# Substitutions in a nanobody against sigma-70 region 2

The target was region 2 of a Paenibacillus sigma-70 protein, from the family that directs bacterial RNA polymerase to promoters. The site was a largely helical surface, with hydrophobic side chains bordered by charged ones.

Target sequence: MNGTTALHDTVSLLRGVEHYCFQVAYYLLGNDLDAAEAGKHALLALARDRRFLNGGEDERKRLAKSAAIACAMKRAGAETATQKSG

Starting nanobody sequence: QWQLVESGGGLVQAGGSLRLSCTASGFIFSVMVLGWYRQTAGNEREWVALINSRGIALYADSVKGRFTISRDNAKNTVYLQMNSLKPEDTAVYYCTALATSGGRRPGVYWGQGTPVTVSS

Predicted starting complex, target first:
């Protein structure tokens, strides 16, 4: 019972924060391609986060914001690390 | 090239206030995303507040309403005003600057950290 309902709810919960994750990533990264990638990785992380799946709406927004920031920072830092070898 | 120098950390009682400052020397401070992270012993760094080049601020929920991030481009400085401090705010606070988008090389830059201790 809860497994089927939880799966349906999971998809709905992720869709409810998809645009928000993109917006947060865009404000840090400044371009659509990087923001879309960071937003996608944020949604993947949220899909595996019990706090996101079991939390209320306010907690889900908080976690989505944090995940989007973390993924955006990681993407920007990865590009710097590649170039700092020289 | 970038230098980030934090100041303003220290010991304060719960309920008190501190103002952290981070002064950058570099080419273009006003186009960067600036911010503050913090780290407690044995844990990963966590974001606290970020402010982009247009002045849009983002806050971690644990500090919203108590902390205010601001920037003074004339002084190449970003500030974190921390009010109503709690013992769980005890951490090393790191200034960060993110160069993104446009014709700029992307990158994330970090200060050395300034310790903040909030006693109960």
């Amino acid at each position: 019972m809860n497994g089927t309902t939880a799966l349906h709810d999971t998809v709905s919960l992720l869709r409810g924060v998809e645009h928000y994750c993109f917006q947060v990533a865009y404000y840090l990264l400044g371009n659509d391609l990087d923001a879309a990638e960071a937003g996608k990785h944020a949604l993947l992380a949220l899909a595996r986060d019990r706090r996101f799946l079991n939390g209320g709406e306010d907690e889900r927004k908080r976690l989505a914001k944090s995940a989007a920031i973390a993924c955006a920072m990681k993407r920007a830092g990865a590009e710097t690390a590649t170039q700092k070898s020289g | 090239q970038w230098q980030l120098v934090e100041s303003g950390g220290g010991l304060v009682q719960a309920g008190g206030s501190l103002r952290l400052s981070c002064t950058a020397s570099g080419f273009i401070f006003s186009v960067m995303v600036l911010g503050w992270y913090r780290q407690t012993a044995g844990n990963e760094r966590e974001w606290v507040a970020l402010i982009n080049s247009r002045g849009i601020a983002l806050y971690a929920d644990s500090v919203k309403g108590r902390f205010t991030i601001s920037r003074d481009n004339a002084k190449n400085t970003v500030y974190l005003q921390m009010n109503s401090l709690k013992p769980e705010d005890t951490a090393v606070y790191y200034c960060t600057a993110l160069a993104t988008s446009g014709g700029r090389r992307p990158g994330v830059y970090w200060g050395q950290g300034t310790p903040v201790t909030v006693s109960s």

Numbering runs sequentially along each chain, not by an antibody scheme. Target residues are always labelled as such, and all others are the binder's. Every structure and outcome here was computed, and none was tested experimentally.

At the start, Leu50 in the CDR2 loop and Leu98 in CDR3 met target Leu28. Framework Tyr37 and Trp110 lay against target Met73, and Trp47 against target Lys65 and Ile69. Each round altered the parent sequence, meaning the best design up to that point.

## Round 1: Leu50 to Ile, Tyr59 to Leu, Tyr109 to Phe

Leu50 touched target Leu28 and Ile69, the Tyr59 backbone hydrogen-bonded to target Lys65, and Tyr109 had no lasting contact. With these substitutions, the nanobody was predicted to bind more loosely, and the parent sequence stayed.

Ile50 added target Tyr27 and the Val108 backbone bonded to target Thr80, but target Lys65 lost both the hydrogen bond and its salt bridge with Asp61. Those polar losses may have outweighed the gains.

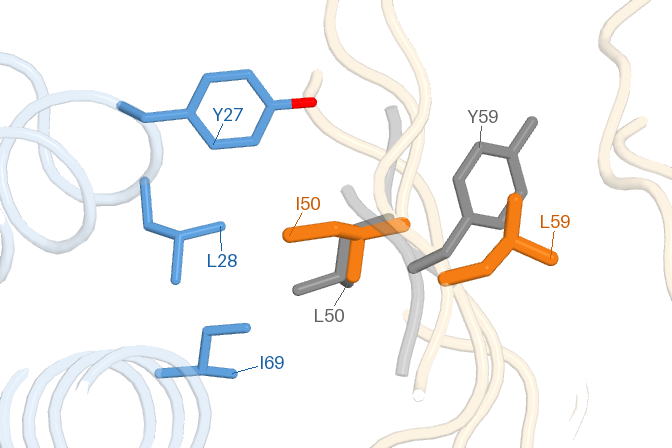
Leu50 to Ile and Tyr59 to Leu, with old side chains gray, new ones orange, and target Tyr27, Leu28 and Ile69 blue. Here and below, any dashes link polar atoms that lie close in one sampled model; the text follows the consensus of the predictions, so the two can differ.

## Round 2: Leu98 to Arg, Thr100 to Asn, Ser101 to Arg

In CDR3, Leu98 rested on target Leu28, Thr100 grazed target Leu28 and Leu29, and Ser101 had no regular partner. Swapping in all three gave a far weaker predicted binder, which was dropped.

It could not be placed reliably on the target. One possible cause was the cost of burying arginine's charge beside target Leu28.

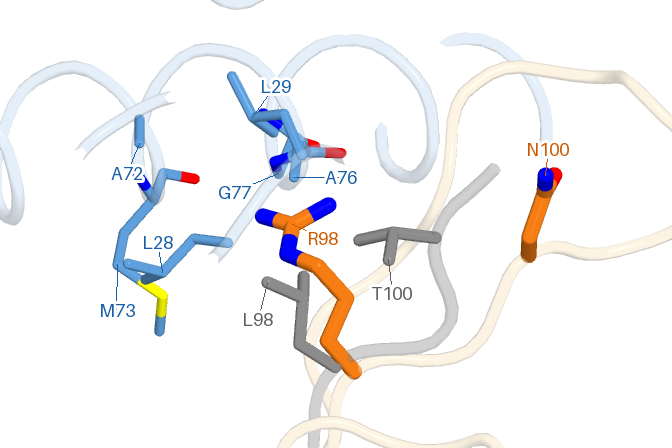
Leu98 to Arg and Thr100 to Asn, overlaid on the parent's pose near target Leu28, Leu29 and Met73.

## Round 3: Val33 to Arg, Leu98 to Ile, Gly107 to Ala

Val33 in CDR1 brushed target Tyr27 and Leu28, Leu98 met target Leu28, and Gly107 skimmed target Ala76. In this variant, predicted recognition improved, and it became the parent sequence.

Arg33 settled against target Leu28, Ile98 spanned target Leu28 and Met73, and Ala107 remained peripheral. Thr96 also reached target Met73, and the Ile51 backbone bonded to target Tyr27. Fuller coverage of the hydrophobic patch probably helped, though no substitution could be credited alone.

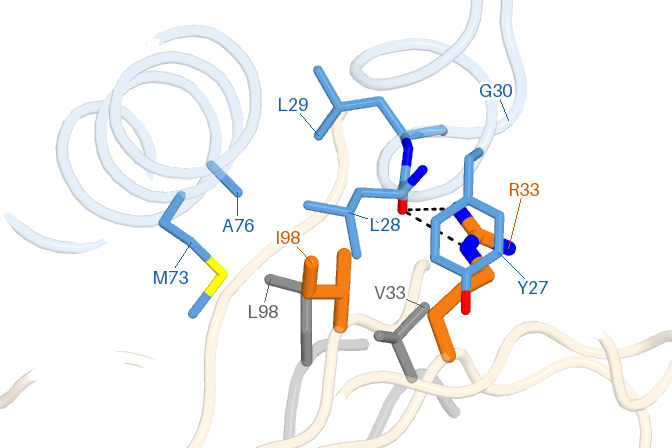
Val33 to Arg and Leu98 to Ile, with target Tyr27, Leu28, Leu29 and Met73.

## Round 4: Ala107 to Ser

Ala107 in CDR3 lightly touched target Ala76 and Thr80. With serine, the nanobody was predicted to bind much like the parent sequence, which was retained.

Ser107 met target Glu79 and hydrogen-bonded to it, Trp2 reached target Ala81, and Val108 formed a backbone bond with target Gly77. Exposed hydrogen bonds replace bonds to water, perhaps explaining the lack of gain.

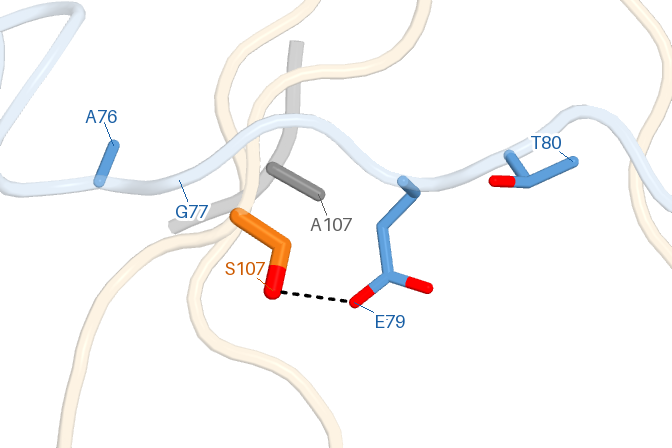
Ala107 to Ser, with target Ala76, Gly77, Glu79 and Thr80.

## Round 5: Leu58 to Lys, Pro106 to Tyr

Leu58 in CDR2 leaned on target Tyr27, and Pro106 in CDR3 on target Leu29. Once both were replaced, the design ended up a much weaker binder in the prediction and was discarded.

No dependable arrangement emerged. Losing proline's rigidity may have loosened CDR3, or lysine may have suited the hydrophobic contact poorly.

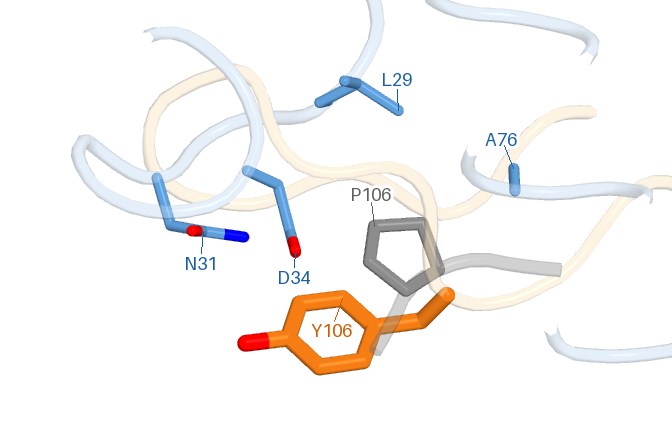
Pro106 to Tyr, overlaid on the parent's pose near target Leu29, Asn31, Asp34 and Ala76.

## Round 6: Leu50 to Ile

Leu50 now touched target Tyr27, Leu28 and Ile69, and its backbone bonded to that tyrosine. In the isoleucine variant, modelled recognition was poorer, so leucine stayed.

Positions 50, 51 and 52 all lost their backbone bonds to target Tyr27, although Trp47 gained contact with target Ser66. Isoleucine branches nearer the backbone than leucine, which may have disturbed the fit of this stretch.

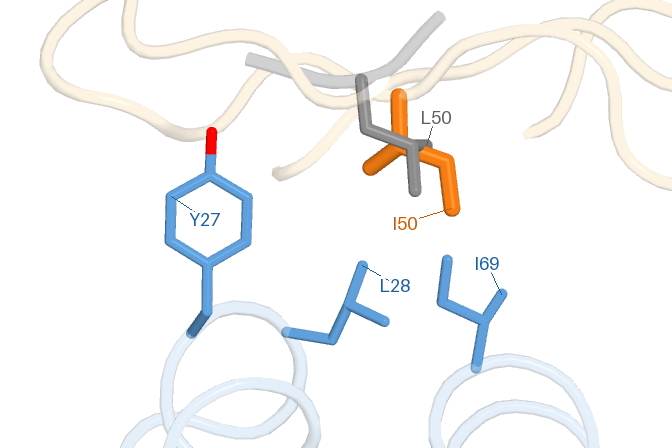
Leu50 to Ile, with target Tyr27, Leu28 and Ile69.

## Round 7: Ile98 to Phe, Arg105 to Asn

Ile98 lay against target Leu28 and Met73. Arg105 in CDR3 formed salt bridges with target Asp34 and Glu79, despite the nearby positive charge of target Arg75. With both substitutions, predicted binding was far looser, and neither was kept.

The binder's placement was uncertain. Neutral asparagine could not supply salt bridges, and phenylalanine may have been too bulky; either might have been responsible.

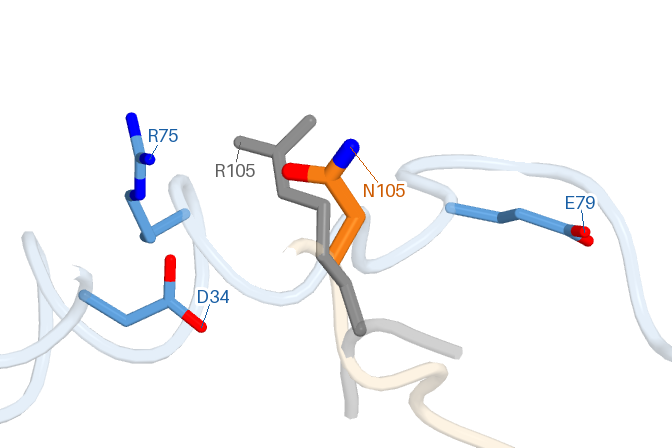
Arg105 to Asn, with target Asp34, Arg75 and Glu79.

## Round 8: Arg33 to Ser, Asn52 to Met, Arg105 to Asn

Arg33 touched target Leu28, Asn52 in CDR2 contacted target Tyr27, and Arg105 paired with target Asp34 and Glu79. These swaps left a far weaker predicted binder, and the parent sequence stood.

Again, no trustworthy complex appeared. The loss of Arg105, shared with round 7, suggested that its salt bridges mattered, but neither round isolated it.

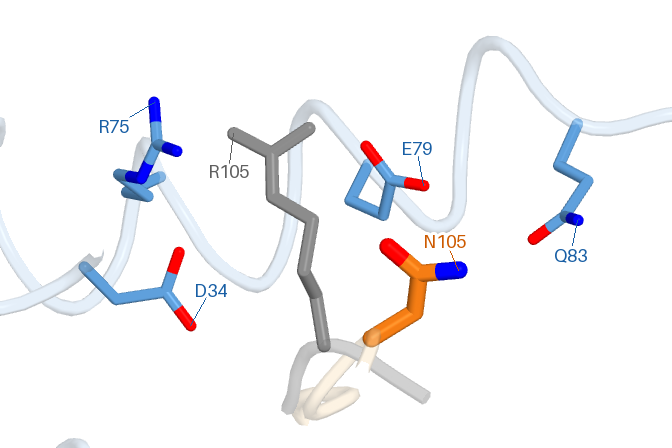
Arg105 to Asn, overlaid on the parent's pose near target Asp34, Arg75, Glu79 and Gln83.

## Round 9: Val31 to Thr, Val108 to Ala

Val31 in CDR1 had no persistent contact, while Val108 in CDR3 sat against target Met73, Ala76 and Gly77. In this variant, computed recognition improved, and both substitutions were carried forward.

Ala108 kept only target Ala76, but Thr100 gained target Leu29 and Pro106 gained target Asp34. A smaller side chain may have let the loop seat better, although Thr31 could also have contributed.

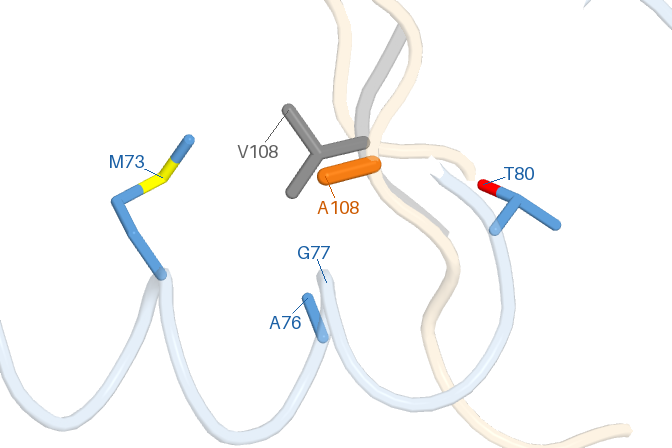
Val108 to Ala, with target Met73, Ala76, Gly77 and Thr80.

## Round 10: Met32 to Ala

Met32 in CDR1 did not consistently touch the target. With alanine there, the nanobody was predicted to bind more tightly, and this became the parent sequence.

Ala32 found no partner either, and Thr100 lost target Leu29. The contacts did not explain the gain; an effect on loop shape was possible.

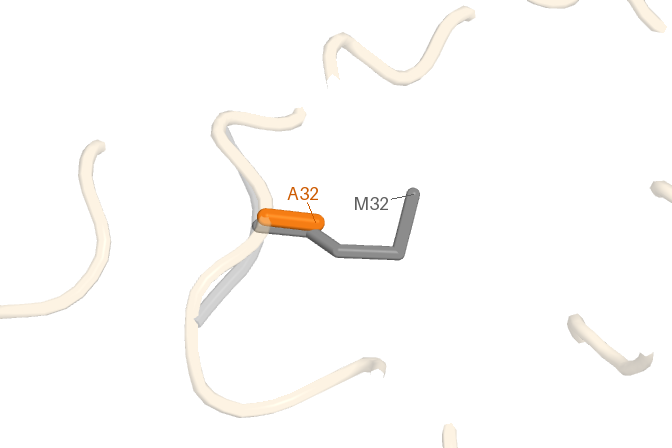
Met32 to Ala, with no target residue near enough to draw.

## Round 11: Asn52 to Gln, Arg104 to Glu

Asn52 lay against target Tyr27 and bonded to it through the backbone, while Arg104 in CDR3 had no stable contact. Swapping in both produced a far weaker predicted binder, which was set aside.

Gln52 preserved those interactions, Leu50 lost its packing against target Tyr27, and Ala108 gained a backbone bond with target Ala76. These modest shifts hardly explained the drop. Glu104 may have been repelled by target Asp34 and Glu79, though glutamine's role remained unresolved.

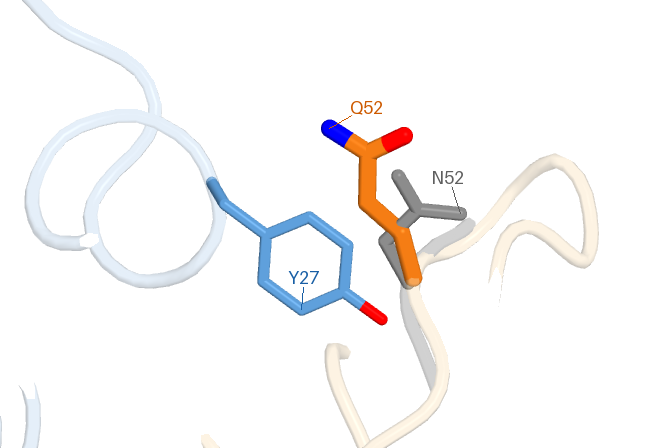
Asn52 to Gln, with target Tyr27.

## Round 12: Leu50 to Ile, Leu58 to Ala, Tyr109 to Ser

Both leucines touched target Tyr27, with Leu50 also meeting target Leu28 and Ile69; Tyr109 lacked a regular partner. In this variant, predicted recognition was far poorer, and the parent sequence remained.

The binder shifted. Ile50 kept its hydrophobic contacts, but target Tyr27 lost its backbone bonds from positions 50 and 51 and its packing with Ile56. Ala58 merely grazed target Lys65. A weakened hold on the tyrosine was a likely cause.

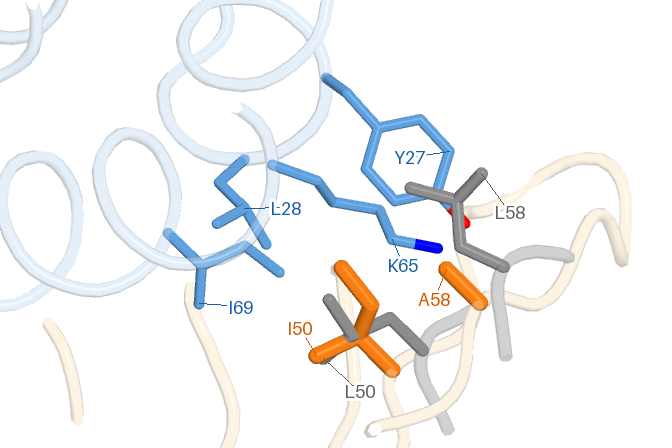
Leu50 to Ile and Leu58 to Ala, with target Tyr27, Leu28, Lys65 and Ile69.

## Round 13: Ile98 to Trp, Ala108 to Leu

Ile98 contacted target Leu28, Met73 and Ala76, and Ala108 shared that alanine. With this pair, the nanobody was expected to bind far more loosely, and neither substitution survived.

No reliable binding geometry was found. Both replacements added bulk against the same target helix, so crowding was plausible.

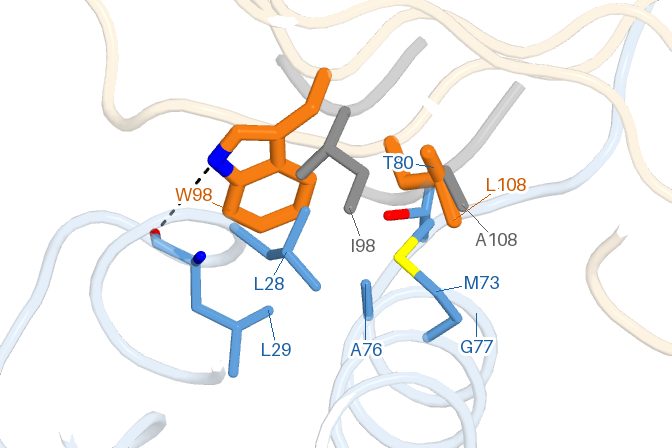
Ile98 to Trp and Ala108 to Leu, with target Leu28, Met73, Ala76 and Gly77.

## Round 14: Arg33 to Gln

Arg33 rested on target Leu28 and by now hydrogen-bonded to the backbones of target Leu28 and Leu29. Putting in glutamine made a weaker predicted binder, so arginine stayed.

Gln33 kept its interactions with target Leu28 but lost the bond to target Leu29. Arginine's longer reach and extra donor groups probably served these carbonyls better.

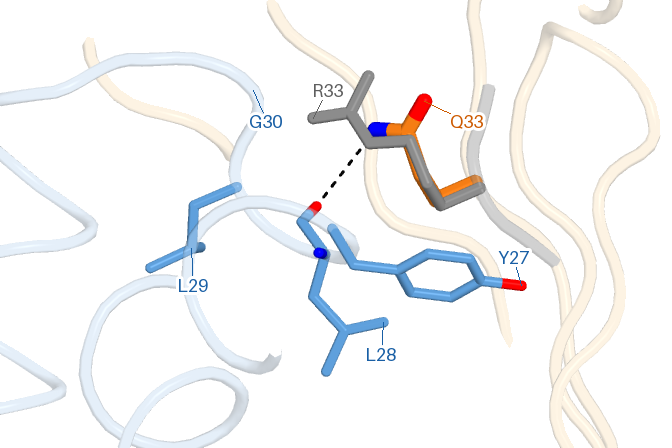
Arg33 to Gln, with target Tyr27, Leu28, Leu29 and Gly30.

## Round 15: Arg104 to Lys

Arg104 still had no lasting partner on the target. In the lysine variant, modelled recognition about equalled that of the parent sequence, which was kept.

Lys104 had no partner either. Alongside round 11, this suggested that charge mattered more here than exact shape.

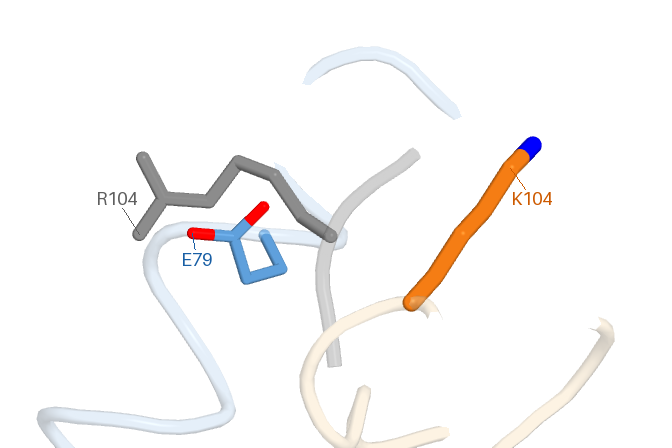
Arg104 to Lys, with target Glu79.

## Round 16: Gly102 to Arg

Gly102 in CDR3 made no sustained contact. With arginine, the nanobody was predicted to bind more tightly, and the substitution was adopted.

Arg102 did not engage the target itself, but Arg104 reached target Gln83, Ala107 met target Thr80, and Ala108 formed a backbone bond with target Ala76. The benefit seemed indirect, perhaps from a less flexible loop or added attraction to the target's acidic residues.

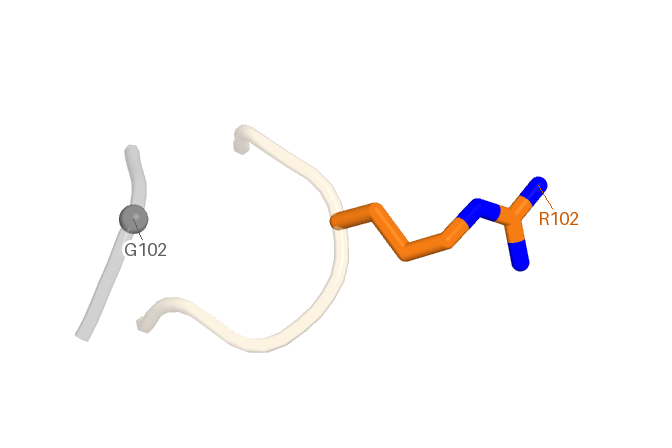
Gly102 to Arg, with the earlier binder overlaid on the new pose and no target residue near enough to draw.

## Round 17: Ala108 to Val

Ala108 touched target Ala76, and its backbone bonded to target Ala76 and Thr80. Swapping valine back in gave a weaker predicted binder, so alanine stayed.

Val108 added target Met73 but lost both bonds. Asp61 gained target Arg62, whereas Thr96 lost target Met73, Ile98 lost target Ala76, and Trp47 lost a hydrogen bond to target Ser66. This isolated substitution supported the inference from round 9 that bulk here hindered the loop's seating.

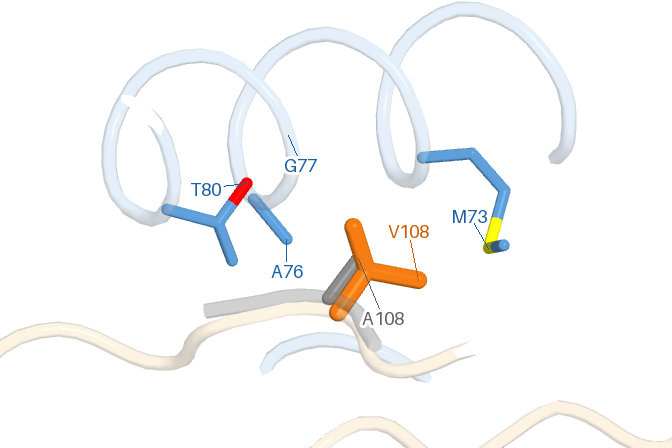
Ala108 to Val, with target Met73, Ala76, Gly77 and Thr80.

## The resulting design and the target's preferences

The best design came from round 16 and was predicted to bind far better than the start. It carried Val31 to Thr, Met32 to Ala, Val33 to Arg, Leu98 to Ile, Gly102 to Arg, Gly107 to Ala and Val108 to Ala, and its interface was modelled with confidence.

Final sequence: QWQLVESGGGLVQAGGSLRLSCTASGFIFSTARLGWYRQTAGNEREWVALINSRGIALYADSVKGRFTISRDNAKNTVYLQMNSLKPEDTAVYYCTAIATSRGRRPAAYWGQGTPVTVSS

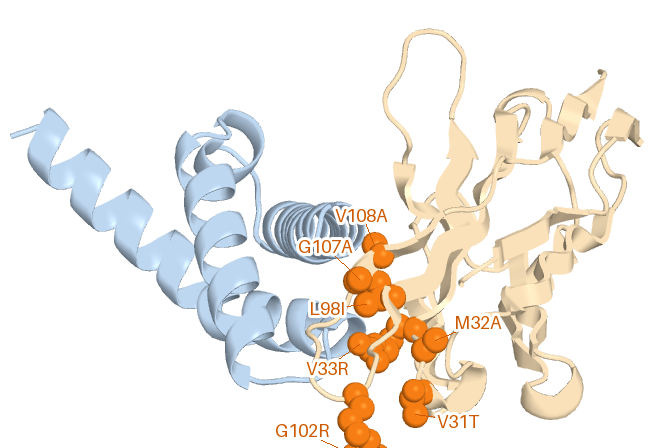
The whole final complex, with the target pale blue, the binder pale orange, and side chains differing from the start as orange spheres.

The predictions favored a close hydrophobic fit over target Leu28, Ile69 and Met73, supplied by Leu50, Ile98 and the framework aromatics Tyr37, Trp47 and Trp110. CDR2 held target Tyr27 through backbone hydrogen bonds and packing that included Ile56 and Leu58. Single substitutions supported leucine over isoleucine at 50, a long hydrogen-bond donor at 33, and small alanines at 108 and, away from the contacts, at 32.

They also favored a positive CDR3, with Arg105 facing target Asp34 and Glu79, arginine at 102, and arginine or lysine at 104. On the less certain evidence of combined substitutions, the changes to avoid were charge or aromatic bulk at 98, an acid at 104, and removal of Leu58, Arg105 or Pro106.